# Nanobody variants against a helical patch on a Telluribacter response regulator

The nanobody covered a largely hydrophobic surface on a response regulator from Telluribacter. Helical leucines and isoleucines formed its middle, with a lysine at one edge and a neighbouring loop offering backbone groups for hydrogen bonds.

Target sequence: MVKNLLVIDDDNITGLLIKLSVTKHRFADQVTTLTNGKEGIMYFEKLVSHGEGPAPDLIFLDLTMPVMDGWDFLEDYSRRFEFLFPQTSICLLSAAVFPQQQRRASAYSSIVAFLSKPIRISEIEVLKKHESLKHHFAMPATVDYAVPSSIDYSSQSPAPARLAAY

Starting nanobody: QLQLVESGGGLVQAGGSMRLSCAASRNVDNYQVGWHRQAPGKQRELVAKIEGSDTEYADSVKGRFTISRDNTKNTVYLQMNSLKVEDTAVYYCAAYDLSPLQAYWGQGTQVTVSS

Co-folded model of the target and the binder:
């Protein structure tokens, strides 16, 4: 499972529910919750300067937050920390996953997925299969697959998707 | 459709004790259930949580508050001892659904601790 999950979301109830779900379903071992992008940047500053806290394997990053939003975090993170943490993946969270936001997200090499809230456990299970994350999880037994789950990659669609993977 | 109803709140002097009850409309043995509180102008915060026999508490209430349940009555309790003025809040019961990630809330019960 993911050893260190960092959740950056201004809704502390969302952070609690994510922690409960990922612990119960053995998706993540340790979960740290932060409430804005500035706290996220400070987390990495302390990690680099003092070795305080673990390097996250995965970040759940909400886009809409006060003080410093998710895009502001990504810009500062990409410039200052991304090259130091090549094993850290980012999953974006938003009320909706619009095509223009998907295109913007695709410019960041650390972003592995973009999920709409409220999150579903089935969407977390899809993350286990991502190339950047699958090494954290035991190899599943071979199963006969029917048709794979659909993922909406429409770049020009006006309708939002629930999930985009990169 | 799960419904939760809190009761037992009211006015209490600092140092006193109070027990809150959360009655569920159906069995909640398979849910994680928690008590949250919200003081004026603040975010709602987790106070105590129970799943099966496992309990967790906020640091601010450890040793003073105890969460428990009676499965025969579909009821979760919060025993609050050594109450402080800073414990004054509306207390909410919550049950957590993990598909999708959401919480069911009661209407809340006011707890007022006077000096």
């Amino acid at each position: 499972m993911v050893k260190n999950l960092l959740v950056i979301d201004d809704d502390n109830i969302t952070g609690l529910l994510i922690k409960l779900s990922v612990t119960k379903h053995r998706f993540a071992d340790q979960v740290t919750t932060l409430t804005n992008g500035k706290e996220g940047i400070m987390y990495f500053e302390k990690l680099v300067s003092h070795g305080e806290g673990p390097a996250p394997d995965l970040i759940f990053l909400d886009l809409t937050m006060p003080v410093m939003d998710g895009w502001d975090f990504l810009e500062d993170y990409s410039r200052r920390f991304e090259f130091l943490f090549p094993q850290t993946s980012i999953c974006l969270l938003s009320a909706a996953v619009f095509p223009q936001q998907q295109r913007r997200a695709s410019a960041y090499s650390s972003i592995v997925a973009f999920l709409s809230k409220p999150i579903r456990i089935s969407e977390i299970e899809v993350l286990k299969k991502h190339e950047s994350l699958k090494h954290h999880f035991a190899m599943p037994a071979t199963v006969d697959y029917a048709v794979p789950s659909s993922i909406d990659y429409s770049s020009q669609s006006p309708a939002p998707a629930r999930l985009a993977a990169y | 459709q799960l419904q939760l109803v809190e009761s037992g709140g009211g006015l209490v002097q600092a140092g006193g004790s109070m027990r809150l009850s959360c009655a569920a409309s159906r069995n909640v043995d398979n849910y994680q259930v928690g008590w949250h509180r919200q003081a004026p102008g603040k975010q709602r915060e987790l106070v105590a949580k129970i799943e099966g026999s496992d309990t967790e508490y906020a640091d601010s209430v450890k040793g003073r508050f105890t969460i428990s349940r009676d499965n025969t009555k579909n009821t979760v309790y919060l025993q609050m001892n050594s109450l402080k003025v800073e414990d004054t809040a509306v207390y909410y019961c919550a049950a957590y659904d993990l598909s999708p990630l959401q919480a069911y809330w009661g209407q809340g019960t006011q707890v007022t601790v006077s000096s």

Every structure and binding outcome here came from computation, with no experimental measurement behind it. Residues are numbered sequentially along each chain, not by an antibody scheme.

At the start, the binder's CDR3 loop set Tyr96, Leu98 and Leu101 against the target helix bearing Leu17 and Leu20, with the other loops and the framework adding contacts around them. Each round was built on and compared with the reference, the best design so far, initially the starting nanobody.

## Round 1: Lys49Phe

Lys49Phe made the modelled interaction weaker. In CDR2, Lys49 had rested against target Leu20. Phenylalanine generally suits a leucine neighbour, but this variant could not be placed reliably, so contacts did not explain the loss.

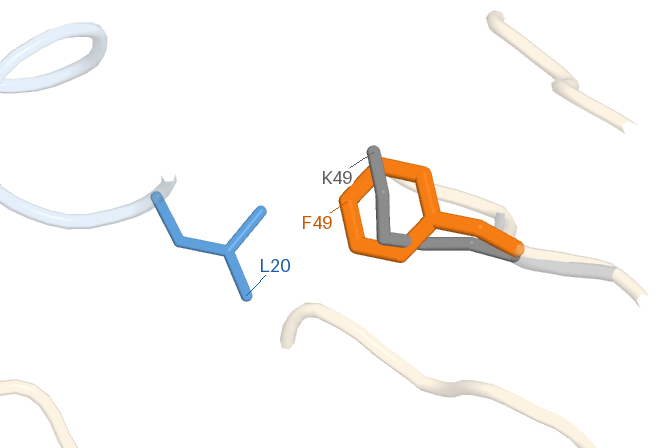
Lys49Phe beside target Leu20, with the old side chain gray, the new one orange and the target blue. Throughout, dashed lines are the polar contacts of just the one model drawn; only those that persist from model to model count as bonds in the text.

## Round 2: Asp97Ser

With Asp97Ser, computed binding went down sharply. The binder's Asp97 had made no steady target contact, yet the variant lacked a dependable pose. The aspartate may have helped shape CDR3.

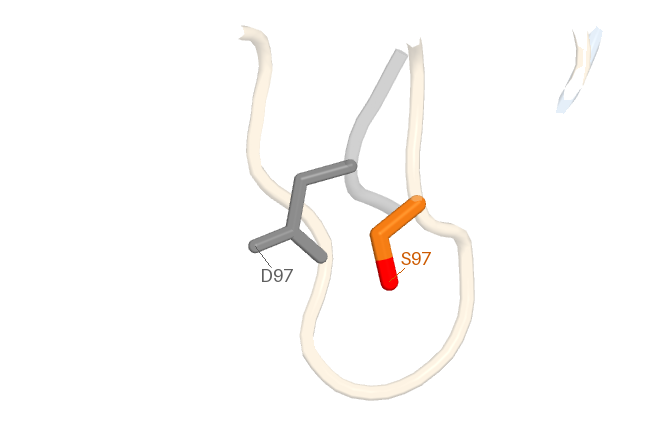
Asp97Ser, with no target residue near enough to draw.

## Round 3: Asp97Pro + Pro100Gln + Ala103Leu

Asp97Pro + Pro100Gln + Ala103Leu was far inferior by the score. In CDR3, Pro100 had leaned on target Pro118, and Ala103 had grazed target Leu17. New contacts were uncertain. Adding one proline and removing another could have reshaped the loop.

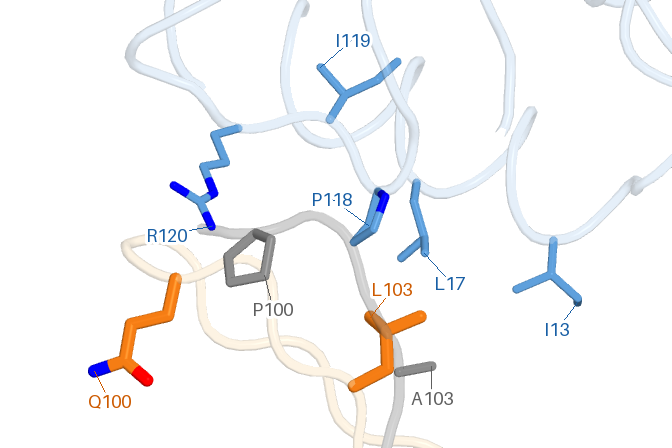
Pro100Gln and Ala103Leu near target Ile13, Leu17, Pro118 and Arg120.

## Round 4: Tyr96Lys + Asp97Gly + Leu98Asp

Tyr96Lys + Asp97Gly + Leu98Asp was predicted to bind much more weakly. Tyr96 had covered target Leu16, Leu17 and Leu20, while Leu98 lay against target Leu20, Ser21 and Lys24. No clear pose emerged. Burying charges among leucines was probably costly, and glycine may have loosened the loop.

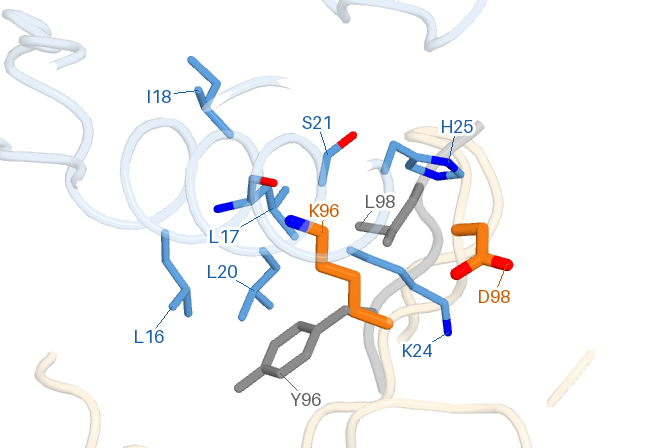
Tyr96Lys and Leu98Asp near target Leu16, Leu17, Leu20 and Lys24.

## Round 5: Glu51Asp + Tyr96Trp + Leu101Val

Computed binding fell steeply with Glu51Asp + Tyr96Trp + Leu101Val. Glu51 in CDR2 had formed a salt bridge with target Lys24, and Leu101 had nestled among target Leu17, Ile18, Ser21 and Ile119. Each change kept its chemical class, suggesting that reach and shape mattered, though the new arrangement was unresolved.

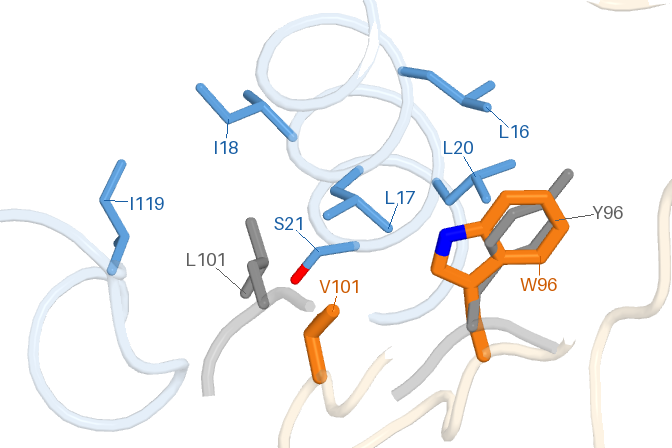
Leu101Val and Tyr96Trp near target Leu16, Leu17, Leu20 and Ile119.

## Round 6: Asp97Ser + Leu98Trp + Leu101Phe

Asp97Ser + Leu98Trp + Leu101Phe left the modelled interaction far weaker. Two helix-facing binder leucines became bulky aromatics, with no trustworthy placement. Crowding was plausible, but Asp97Ser had already caused a large loss alone.

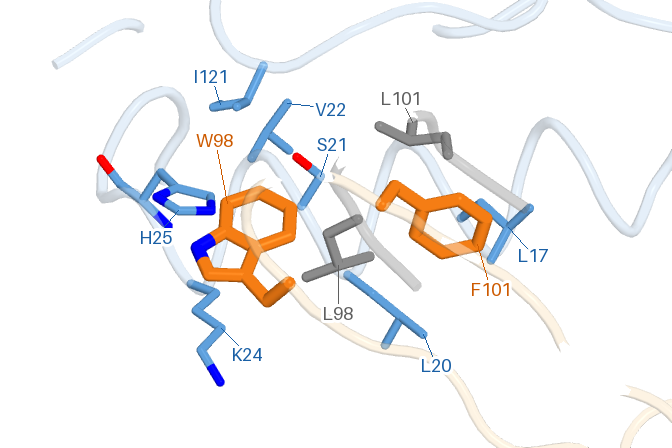
Leu101Phe and Leu98Trp near target Leu17, Ser21, Lys24 and Ile121.

## Round 7: Lys49Trp

By the score, Lys49Trp was far inferior to the reference. A rigid double ring replaced the flexible chain that had touched target Leu20. It may have been too large, although its contacts could not be established.

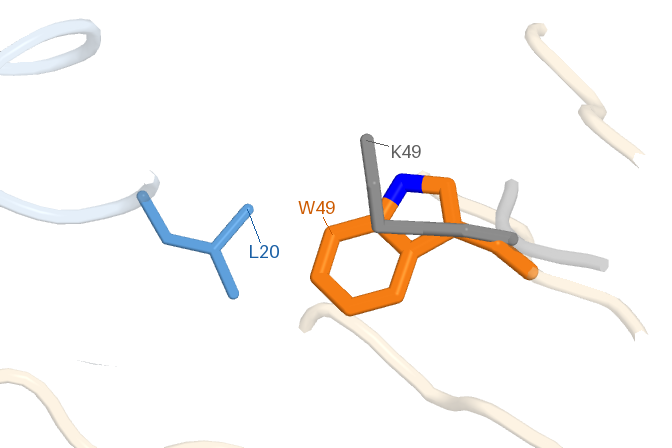
Lys49Trp beside target Leu20.

## Round 8: Gln32Leu + Glu51Gln + Leu101Met

Gln32Leu + Glu51Gln + Leu101Met was predicted to bind more weakly. Gln32 in CDR1 had touched target Leu20. The other changes removed the charge facing target Lys24 and put an unbranched chain in the binder's Leu101 site. With three changes and an uncertain pose, no single cause could be assigned.

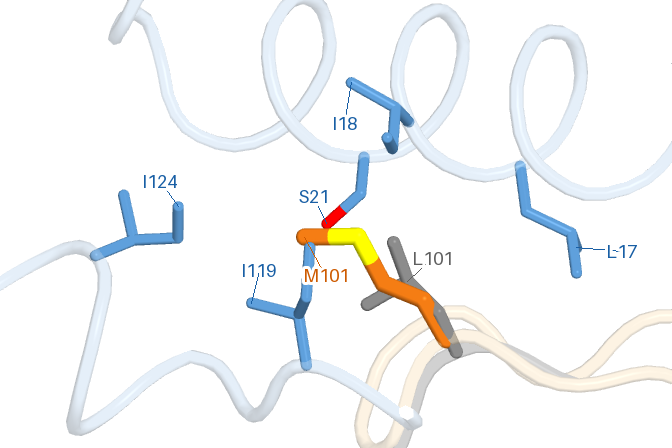
Leu101Met near target Leu17, Ile18, Ser21, Ile119 and Ile124.

## Round 9: Leu101Gln

Leu101Gln sent computed binding far down. Leu101 had filled a mostly nonpolar site and made a backbone hydrogen bond with target Ile119. The variant found no convincing pose, perhaps because an amide is costly to bury without partners.

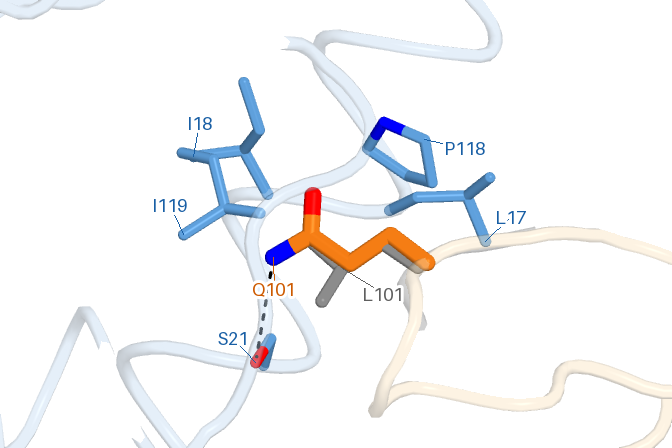
Leu101Gln near target Leu17, Ile18, Ser21, Pro118 and Ile119.

## Round 10: Tyr96Ile

The modelled interaction became much weaker with Tyr96Ile. The tyrosine had spanned target Leu16, Leu17 and Leu20. Isoleucine's contacts were undetermined, but hydrophobicity alone seemed insufficient without the ring's reach and flat face.

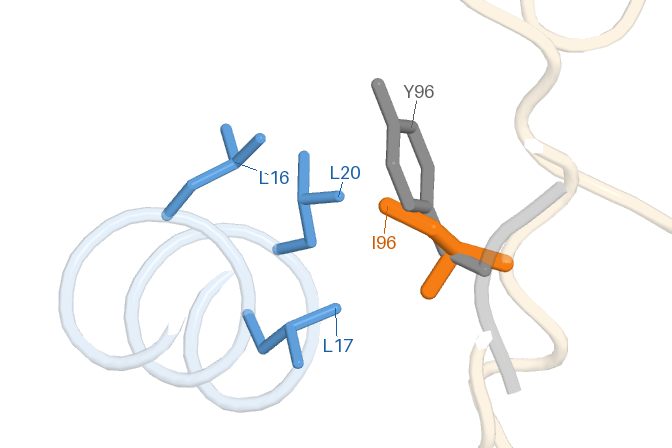
Tyr96Ile facing target Leu16, Leu17 and Leu20.

## Round 11: Glu51Gln + Tyr96Leu + Leu101Val

Glu51Gln + Tyr96Leu + Leu101Val scored as far inferior. It neutralized the partner of target Lys24 and shrank two side chains that had met target Leu17. No reliable pose remained, and lost charge and poorer packing could both have contributed.

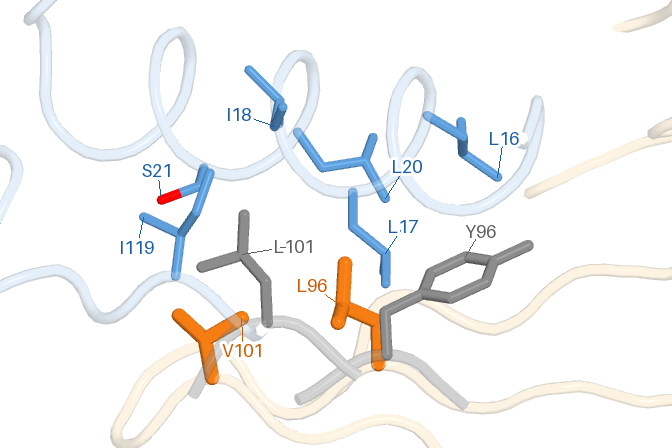
Leu101Val and Tyr96Leu near target Leu16, Leu17, Leu20 and Ile119.

## Round 12: Tyr96His + Leu98Phe + Pro100Ile

Much weaker binding was predicted for Tyr96His + Leu98Phe + Pro100Ile. These changes altered CDR3 where it had met both the target helix and target Pro118. A smaller, more polar histidine may have covered the leucines poorly, but the pose was doubtful and the effects inseparable.

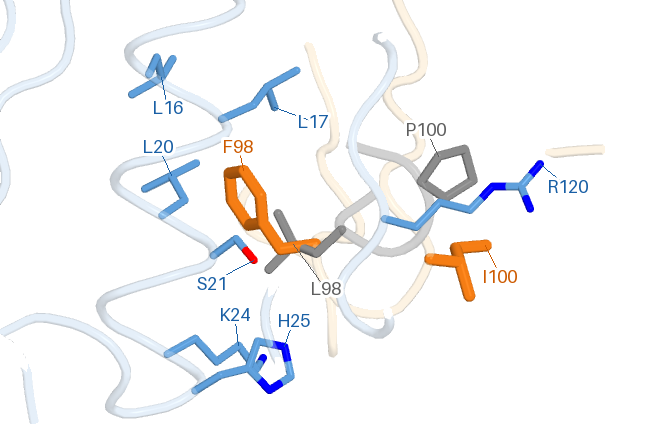
Leu98Phe and Pro100Ile near target Leu20, Ser21, Lys24 and Arg120.

## Round 13: Leu98Lys

Leu98Lys lowered computed binding greatly. The leucine had lain beside target Leu20, Ser21 and Lys24. Repulsion between the new lysine and target Lys24 was a reasonable inference, though no firm pose confirmed it.

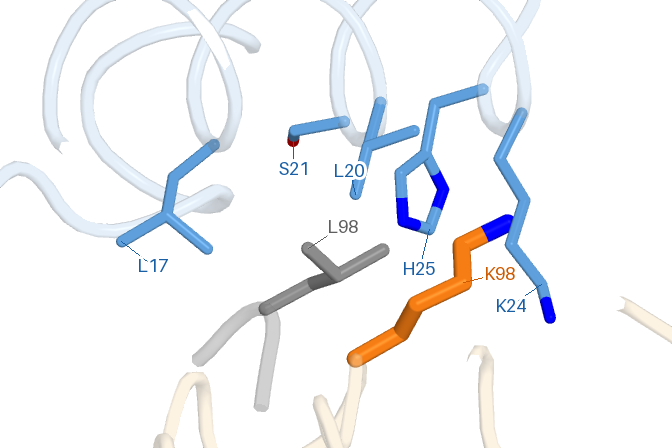
Leu98Lys near target Leu20, Ser21, Lys24 and His25.

## Round 14: Glu51Gln

On its own, Glu51Gln made the modelled interaction far weaker. Glutamine kept the size but lacked the charge for the salt bridge to target Lys24, and the placement became uncertain. That bridge probably helped anchor this reference, although the milder loss in round 8, which included this change, went unexplained.

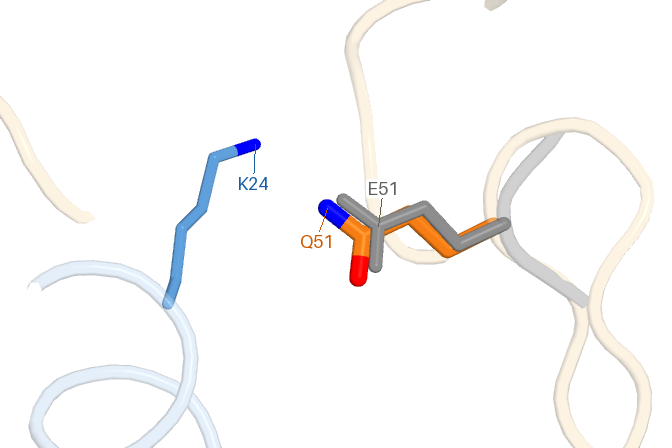
Glu51Gln beside target Lys24.

## Round 15: Gln102Ile

Gln102Ile was far inferior by the score. This CDR3 glutamine had only brushed target Leu17, and the variant had no secure pose, so contacts did not account for so large a drop.

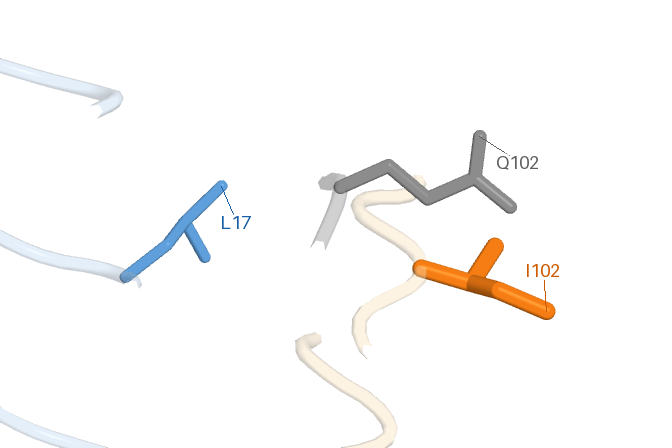
Gln102Ile beside target Leu17.

## Round 16: Leu101Phe

Leu101Phe was predicted to bind far more weakly. Although it could not be placed with confidence, the ring may have fitted poorly between the target helix and target Ile119. Together with Leu101Gln, this suggested a site selective for both shape and polarity. The starting design was still the reference.

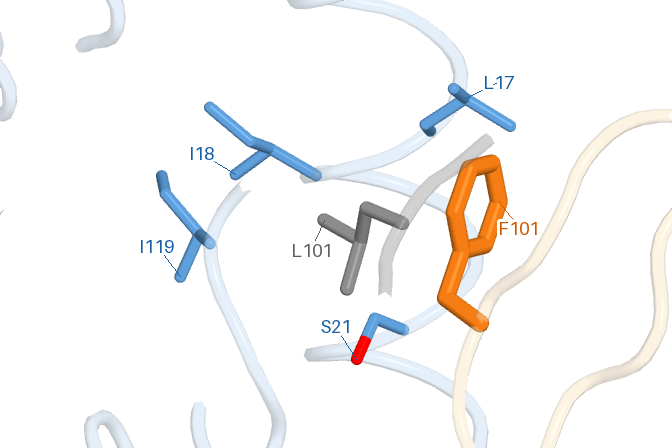
Leu101Phe near target Leu17, Ile18, Ser21 and Ile119.

## Round 17: Leu98Asn

With Leu98Asn, computed binding went up, and the variant became the reference. Residue 98 left target Leu20, Ser21 and Lys24 to rest on target Ile121, forming a backbone-to-backbone hydrogen bond with it. Because that bond did not use the side chain, asparagine may have helped by permitting a different loop conformation.

Elsewhere, binder Leu46, Glu51 and Leu101 gained packing against target Leu16, Lys24 and Arg120, respectively. Binder Gln43 lost its hydrogen bond to the backbone of target Asp10, and binder Tyr96 lost contact with target Leu16.

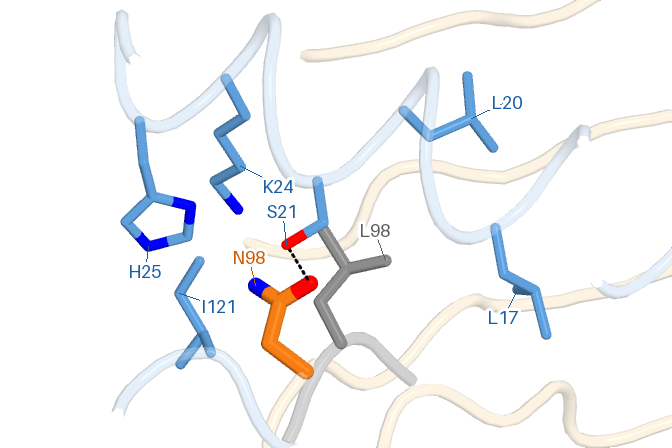
Leu98Asn near target Leu20, Ser21, Lys24 and Ile121.

## Round 18: Lys49Phe + Asn98Leu + Pro100Ile

Lys49Phe + Asn98Leu + Pro100Ile made the modelled interaction stronger, and all three changes were kept. Phe49 met target Leu20, as the lysine had. The restored Leu98 returned to target Leu20, Ser21 and Lys24, adding a backbone hydrogen bond to Ser21. Ile100 lay against target Arg120, whereas the reference's proline had touched both Pro118 and Arg120.

Binder Ser99 took over the backbone pairing with target Ile121. Meanwhile, binder Leu101 lost its backbone bond to target Ile119, and binder Glu51 its packing against target Lys24. Removing proline may have freed CDR3 to settle differently, but no change could be credited alone. Lys49Phe had been inferior by itself, so its value probably depended on context.

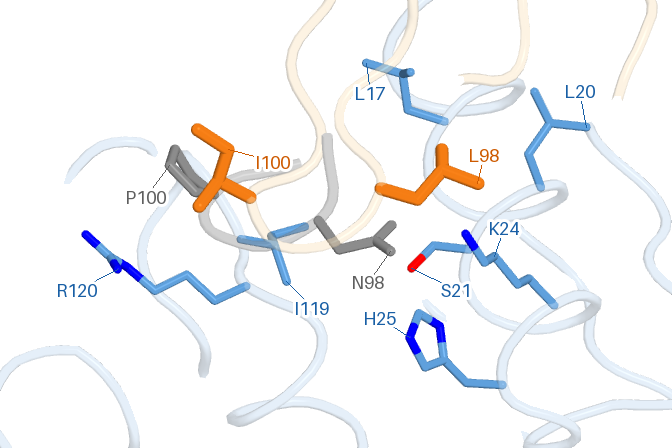
Asn98Leu and Pro100Ile near target Leu20, Ser21, Lys24, Ile119 and Arg120.

## What this target wants from a binder

The round 18 design ranked best overall. It differed from the start only by Lys49Phe + Pro100Ile and was predicted to bind far more tightly, with moderate confidence in its modelled interface.

Final nanobody: QLQLVESGGGLVQAGGSMRLSCAASRNVDNYQVGWHRQAPGKQRELVAFIEGSDTEYADSVKGRFTISRDNTKNTVYLQMNSLKVEDTAVYYCAAYDLSILQAYWGQGTQVTVSS

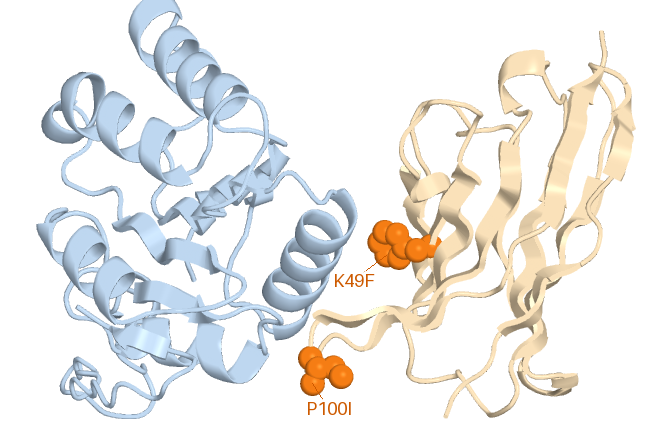
The final complex, with the target pale blue, the binder pale orange, and the Lys49Phe and Pro100Ile side chains as orange spheres.

The predictions favored a closely fitted CDR3, with tyrosine at 96 across the target's leucines and leucine at 101 between its helix and loop. Position 98 accepted leucine against the helix or asparagine against target Ile121, and both improved designs paired CDR3 backbone with that isoleucine. Phe49 and Ile100 were favored in combination. In the framework, Leu46 and Trp105 covered target Leu16 and Ile13, while Arg44 made a backbone hydrogen bond to target Asn12.

In the starting background, the predictions argued against lysine at binder position 98, glutamine or phenylalanine at 101, isoleucine at 96, and an aromatic at 49 as the sole change. They favored keeping Glu51 acidic, although its salt bridge was absent from the final contacts. They also favored retaining Asp97 and Gln102, which mattered despite making little or no contact with the target.